User: Which surface does the binder cover on YukD, a protein of the WXG100 secretion system (Wss) from Lachnospiraceae?

Target: MDNKLIIRFRNVKLNQEYDIEVPADLTANELIYGLKNSFKLDINMDDPKECFLRAENPIALIRGEADLTSLGLRDGSVIFYEK

Starting nanobody: QVQLVESGGGVVQAGGSLRLSCAASGSNVIIPGMAWYRQAPGNVRRLVAAIQADDSSTNYEDSVRGRFTISRDNAENTVSLQMNSLKPEDTAIYYCNVIALRRTSNRISFSWGQGTQVTVSS

Reply: It covers the target's strand around Y18 to V22, the helix from E30 to F39, and nearby loops. The nanobody's CDR3 pairs with the strand, CDR2 meets the helix's end, and framework residues add contacts. Numbering is sequential along each chain. The structures are computed, as is every judgment that binding rises, falls or holds; nothing is measured.

User: What happens with the binder replacements R107N and F110E, both in CDR3?

Reply: This design is expected to be a much weaker binder than the start, which remains the working design. No reliable pose emerges. R107 only grazes the target, whereas F110 nestles among its I20, V22, L26, L31, G34 and L35. Putting a charge into that hydrophobic pocket is the likelier problem.

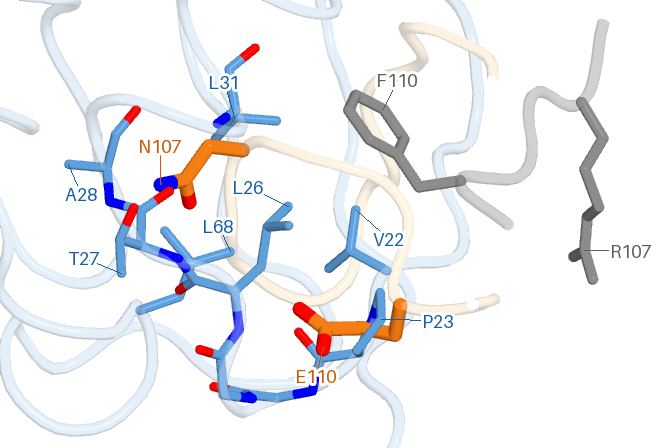
F110E and R107N overlaid on the earlier pose near target V22, L26 and L31, with old side chains gray, new ones orange and target residues blue. The close-ups each come from a single predicted structure, whose polar contacts are dashed; some don't hold up in repeat predictions, and the text doesn't count them.

User: What about D55S in CDR2, with N106Y in CDR3?

Reply: Predicted binding is about the same, so neither is kept. S55 gives up the salt bridge to target K40. Y106, like asparagine, touches target Y18 and hydrogen-bonds to D19 through its backbone, which needs no particular side chain.

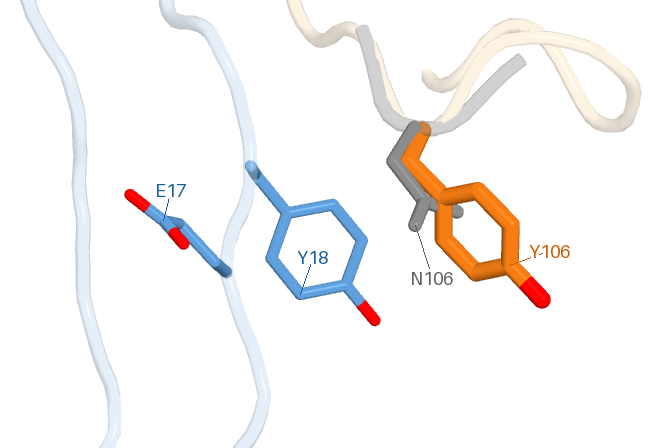
N106Y beside target E17 and Y18.

User: And D54Y with F110V?

Reply: Expect a far weaker binder, with no dependable pose. CDR2's D54 can no longer form its salt bridge with target K40, and valine is probably too small for the pocket F110 fills. Their effects cannot be separated.

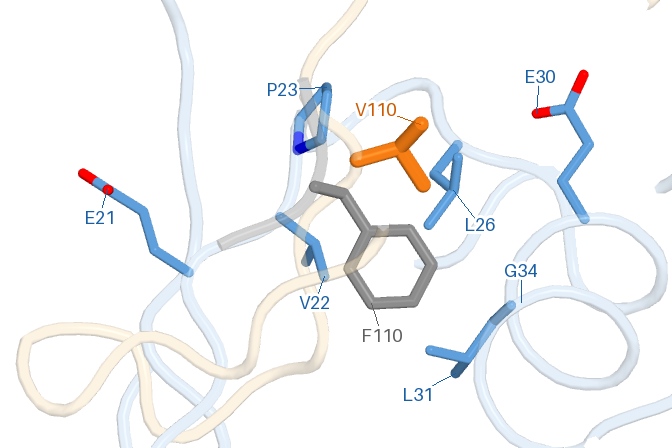
F110V overlaid on the earlier pose near target V22, L26 and L31.

User: How do R107L and I108V fare in CDR3?

Reply: The design is expected to be a comparable binder, and is set aside. L107 rests against target D19. The shorter V108 loses target F39 but retains Y18, I20 and the backbone hydrogen bonds to D19 and E21, which may be enough.

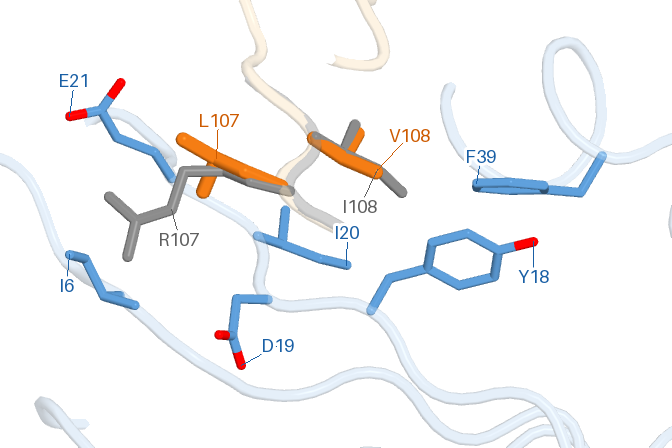
R107L and I108V near target Y18, D19, I20 and F39.

User: What do N106S and S109R do in that loop?

Reply: They are expected to make a weaker binder. S106 preserves the asparagine's contacts, though binder I108 loses target Y18. Where serine only brushes target E21, R109 forms a salt bridge, but it also approaches the target's positive K4. That repulsion may outweigh the gain.

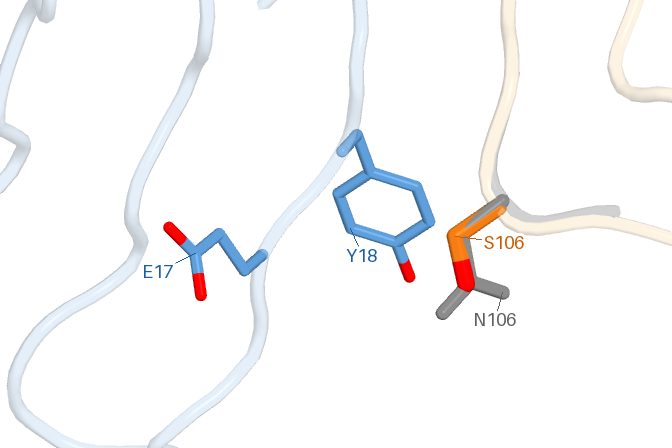
N106S beside target E17 and Y18.

User: What about D55N with I99V, at the base of CDR3?

Reply: This is expected to be a stronger binder, and it becomes the working design. N55 lacks the salt bridge to target K40, while V99 touches the helix at G34 and S38 just as isoleucine does. These contacts do not explain the gain.

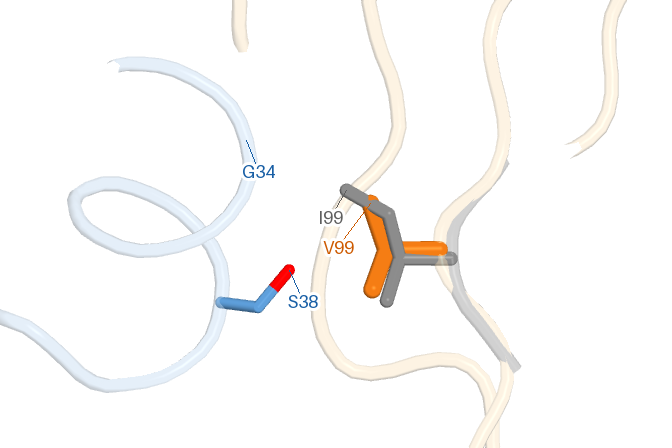
I99V beside target G34 and S38.

User: And N59S in CDR2, with R107Y?

Reply: Predicted binding hardly moves, so the working design stands. S59 still hydrogen-bonds to target Y33 but no longer packs against it. Y107 keeps the contact with target D19 and adds a hydrogen bond to E21, while framework V44 loses target E65. Gains and losses may cancel.

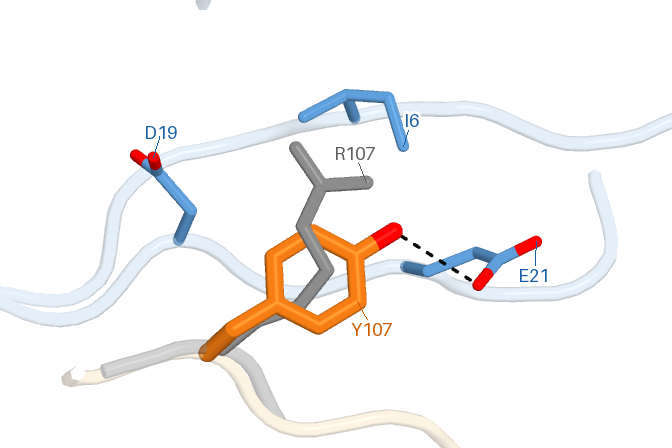
R107Y near target I6, D19 and E21.

User: How does Q52W in CDR2 do with F110M?

Reply: The pair is expected to give a much weaker binder. W52 retains the glutamine's contacts with target N37 and K40, although binder N59 loses its hydrogen bond to Y33. M110 stays in the pocket but misses target I20 and L26, suggesting that a flexible chain fills it less well than a ring.

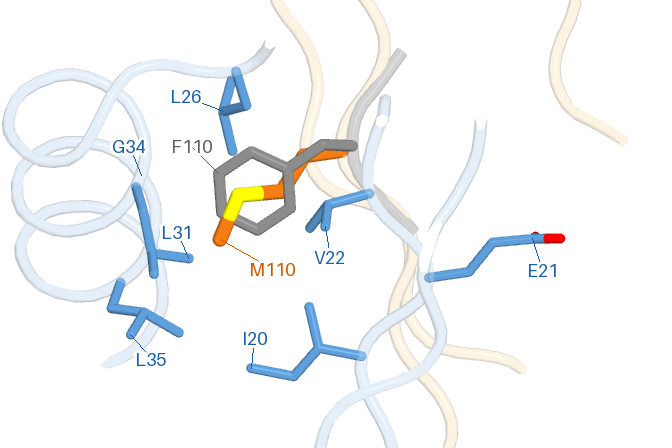
F110M among target I20, V22, L26, L31 and L35.

User: What about Q52N with N55D?

Reply: A stronger binder is expected, and both replacements enter the working design. The shorter N52 hydrogen-bonds to the backbone of target S38 as well as N37, and D55 restores the salt bridge to K40. Both plausibly suit the helix's end, where backbone carbonyls lie exposed beside a positive charge.

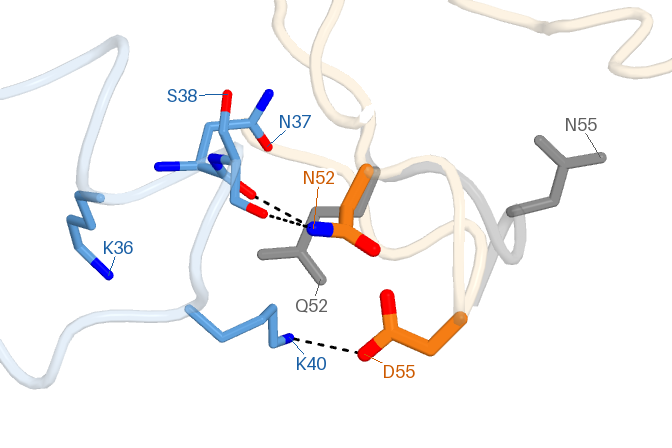
Q52N and N55D near target N37, S38 and K40.

User: And N106W with F110S?

Reply: This design is expected to be a far weaker binder. The pose shifts: S110 abandons the pocket and hydrogen-bonds to target E30, while W106 reaches F39 and its backbone bonds to E21 instead of D19. A small polar residue at 110 apparently cannot anchor the loop.

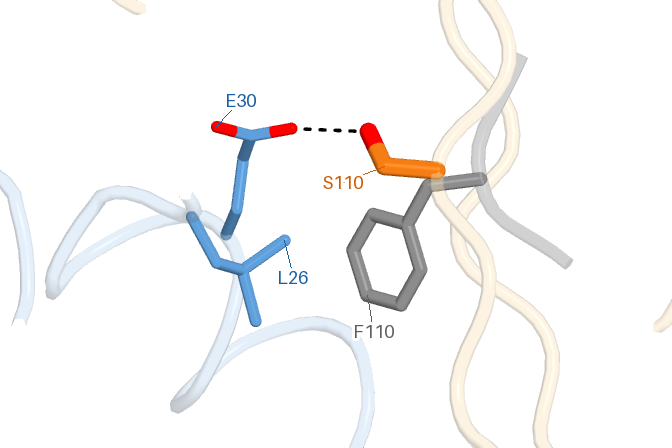
F110S near target L26 and E30, with the old binder overlaid on the new pose.

User: What comes of L101D and I108V in CDR3?

Reply: They are expected to yield a weaker binder. Leucine lies against target Y18, whereas D101 scarcely reaches it, and V108 loses I20 and F39. Since I108V is tolerated alongside R107L, suspicion falls on the new charge near this hydrophobic patch, or on the combination.

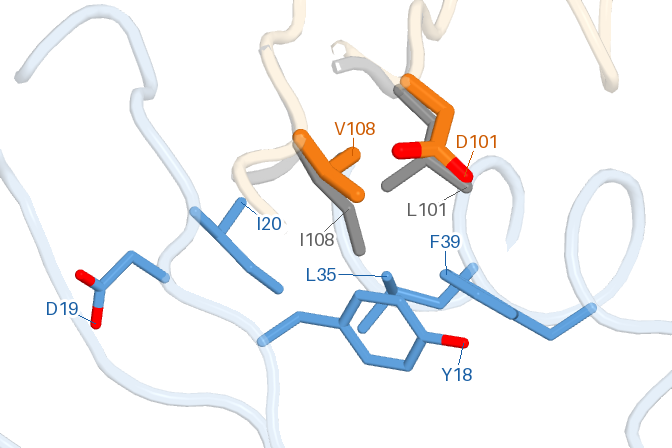
L101D and I108V near target Y18, I20 and F39.

User: How about N106G with R107I?

Reply: Expect a binder of similar strength; neither replacement is carried forward. G106 loses target Y18 and the backbone bond to D19, and I107 trades a salt bridge with D19 for simple packing. Those interactions appear dispensable.

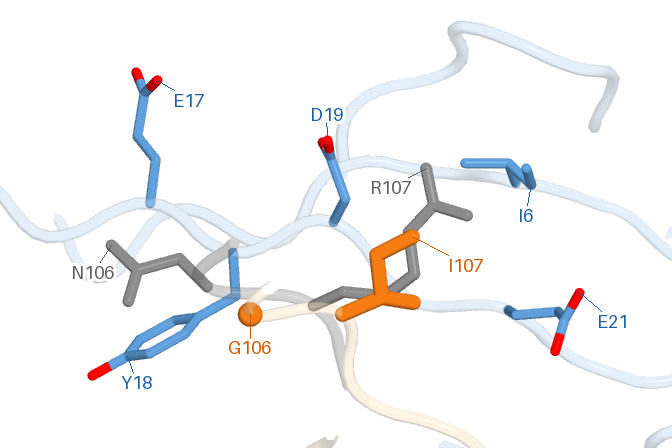
N106G and R107I near target Y18, D19 and E21.

User: What about P32L in CDR1, with S109T?

Reply: The result is expected to be a stronger binder and takes over as the working design. L32, like proline, touches target S38, while T109 packs against E21 more fully than serine. Binder L47 gains target M45 and R107 gains I6, though N106 loses its backbone bond to D19. Threonine's preference for strands may help, but neither replacement is tested alone.

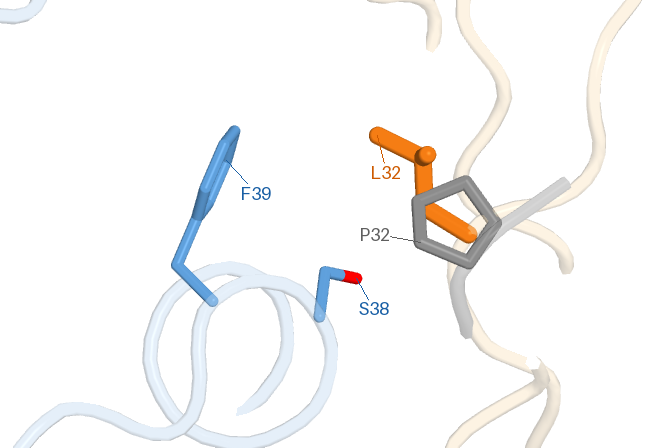
P32L beside target S38 and F39.

User: And N52K with F110I?

Reply: That is expected to be a weaker binder. K52 loses the hydrogen bonds to target N37 and S38. I110 holds I20, V22 and L26 but no longer reaches the helix at L31, G34 and L35. Either loss could be responsible.

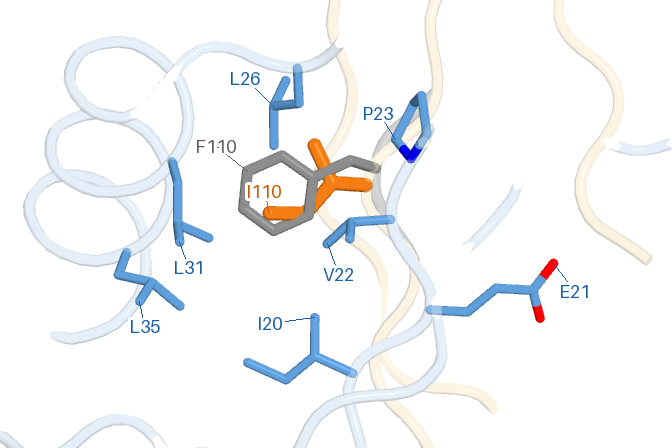
F110I near target I20, V22, L26, L31 and L35.

User: What do V29I in CDR1 and T104V in CDR3 do?

Reply: They leave predicted binding essentially unchanged and are not kept. Neither position makes lasting contact with the target, before or after, which probably explains the indifference.

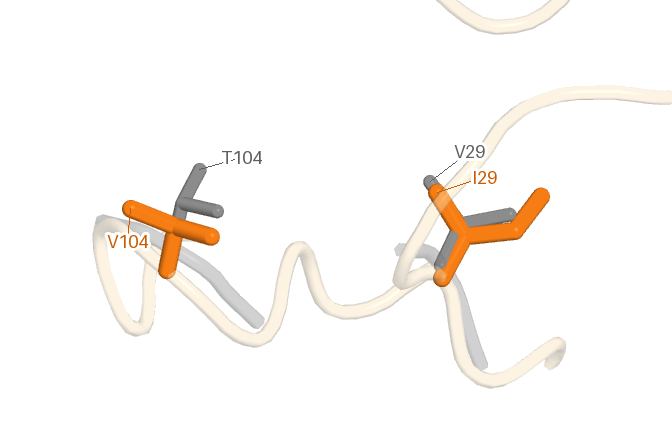
V29I and T104V, with no target residue close enough to draw.

User: How does G33N in CDR1 do with I108V?

Reply: The design is expected to be an equivalent binder, so the working design stays. N33 packs against target N37 and S38, which glycine only skims, but binder I51 and N52 lose backbone hydrogen bonds to N37. V108 again gives up target F39. The changes seem to balance.

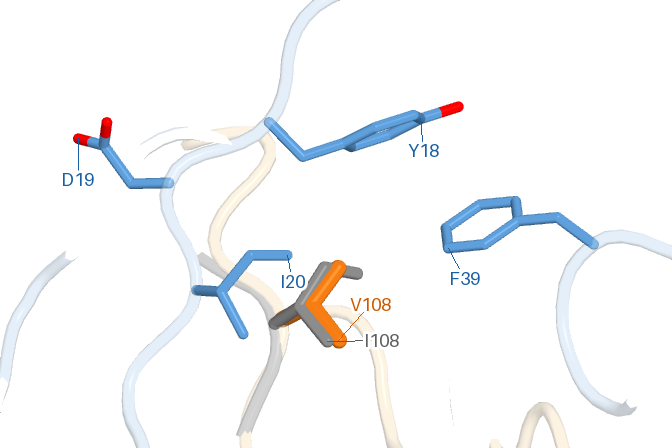
I108V near target Y18, D19, I20 and F39.

User: Which design is best overall?

Reply: The one carrying P32L, Q52N, I99V and S109T, with position 55 back to aspartate. It has a confidently modelled interface and is expected to be a much stronger binder than the start.

Final sequence: QVQLVESGGGVVQAGGSLRLSCAASGSNVIILGMAWYRQAPGNVRRLVAAINADDSSTNYEDSVRGRFTISRDNAENTVSLQMNSLKPEDTAIYYCNVVALRRTSNRITFSWGQGTQVTVSS

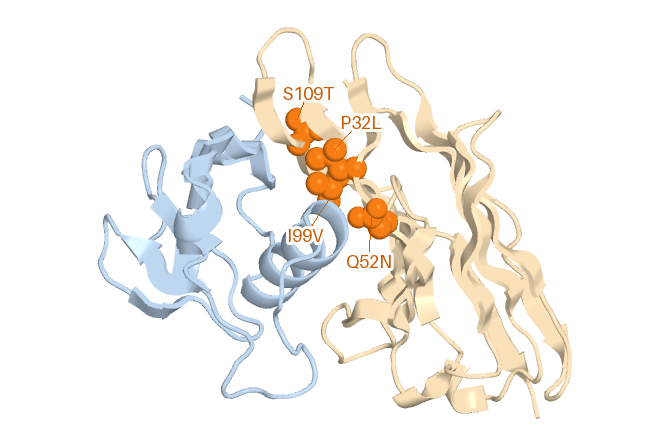
The whole final complex, with the target pale blue, the binder pale orange and side chains that differ from the start as orange spheres.

User: What does this target want from a binder?

Reply: The predictions favor a CDR3 that pairs with the target's strand at D19 and E21 and places phenylalanine at binder position 110, in the pocket between strand and helix. Every design replacing it is expected to be a weaker binder, though each also carries another replacement. Position 108 suits a branched hydrophobic residue, 101 leucine, 99 valine and 109 threonine, with leucine at 32 in CDR1.

At the helix's end, the predictions favor asparagine at binder 52, accompanied by aspartate at 55 facing target K40, although that salt bridge is not essential. Framework R45 and R46 pair with target E30 and E65, and W112 covers L26, but these go untested. Binder positions 106 and 107 accept varied side chains. The things to avoid appear to be charged, polar or smaller residues at 110, an acid at 101, and arginine at 109 near the target's K4.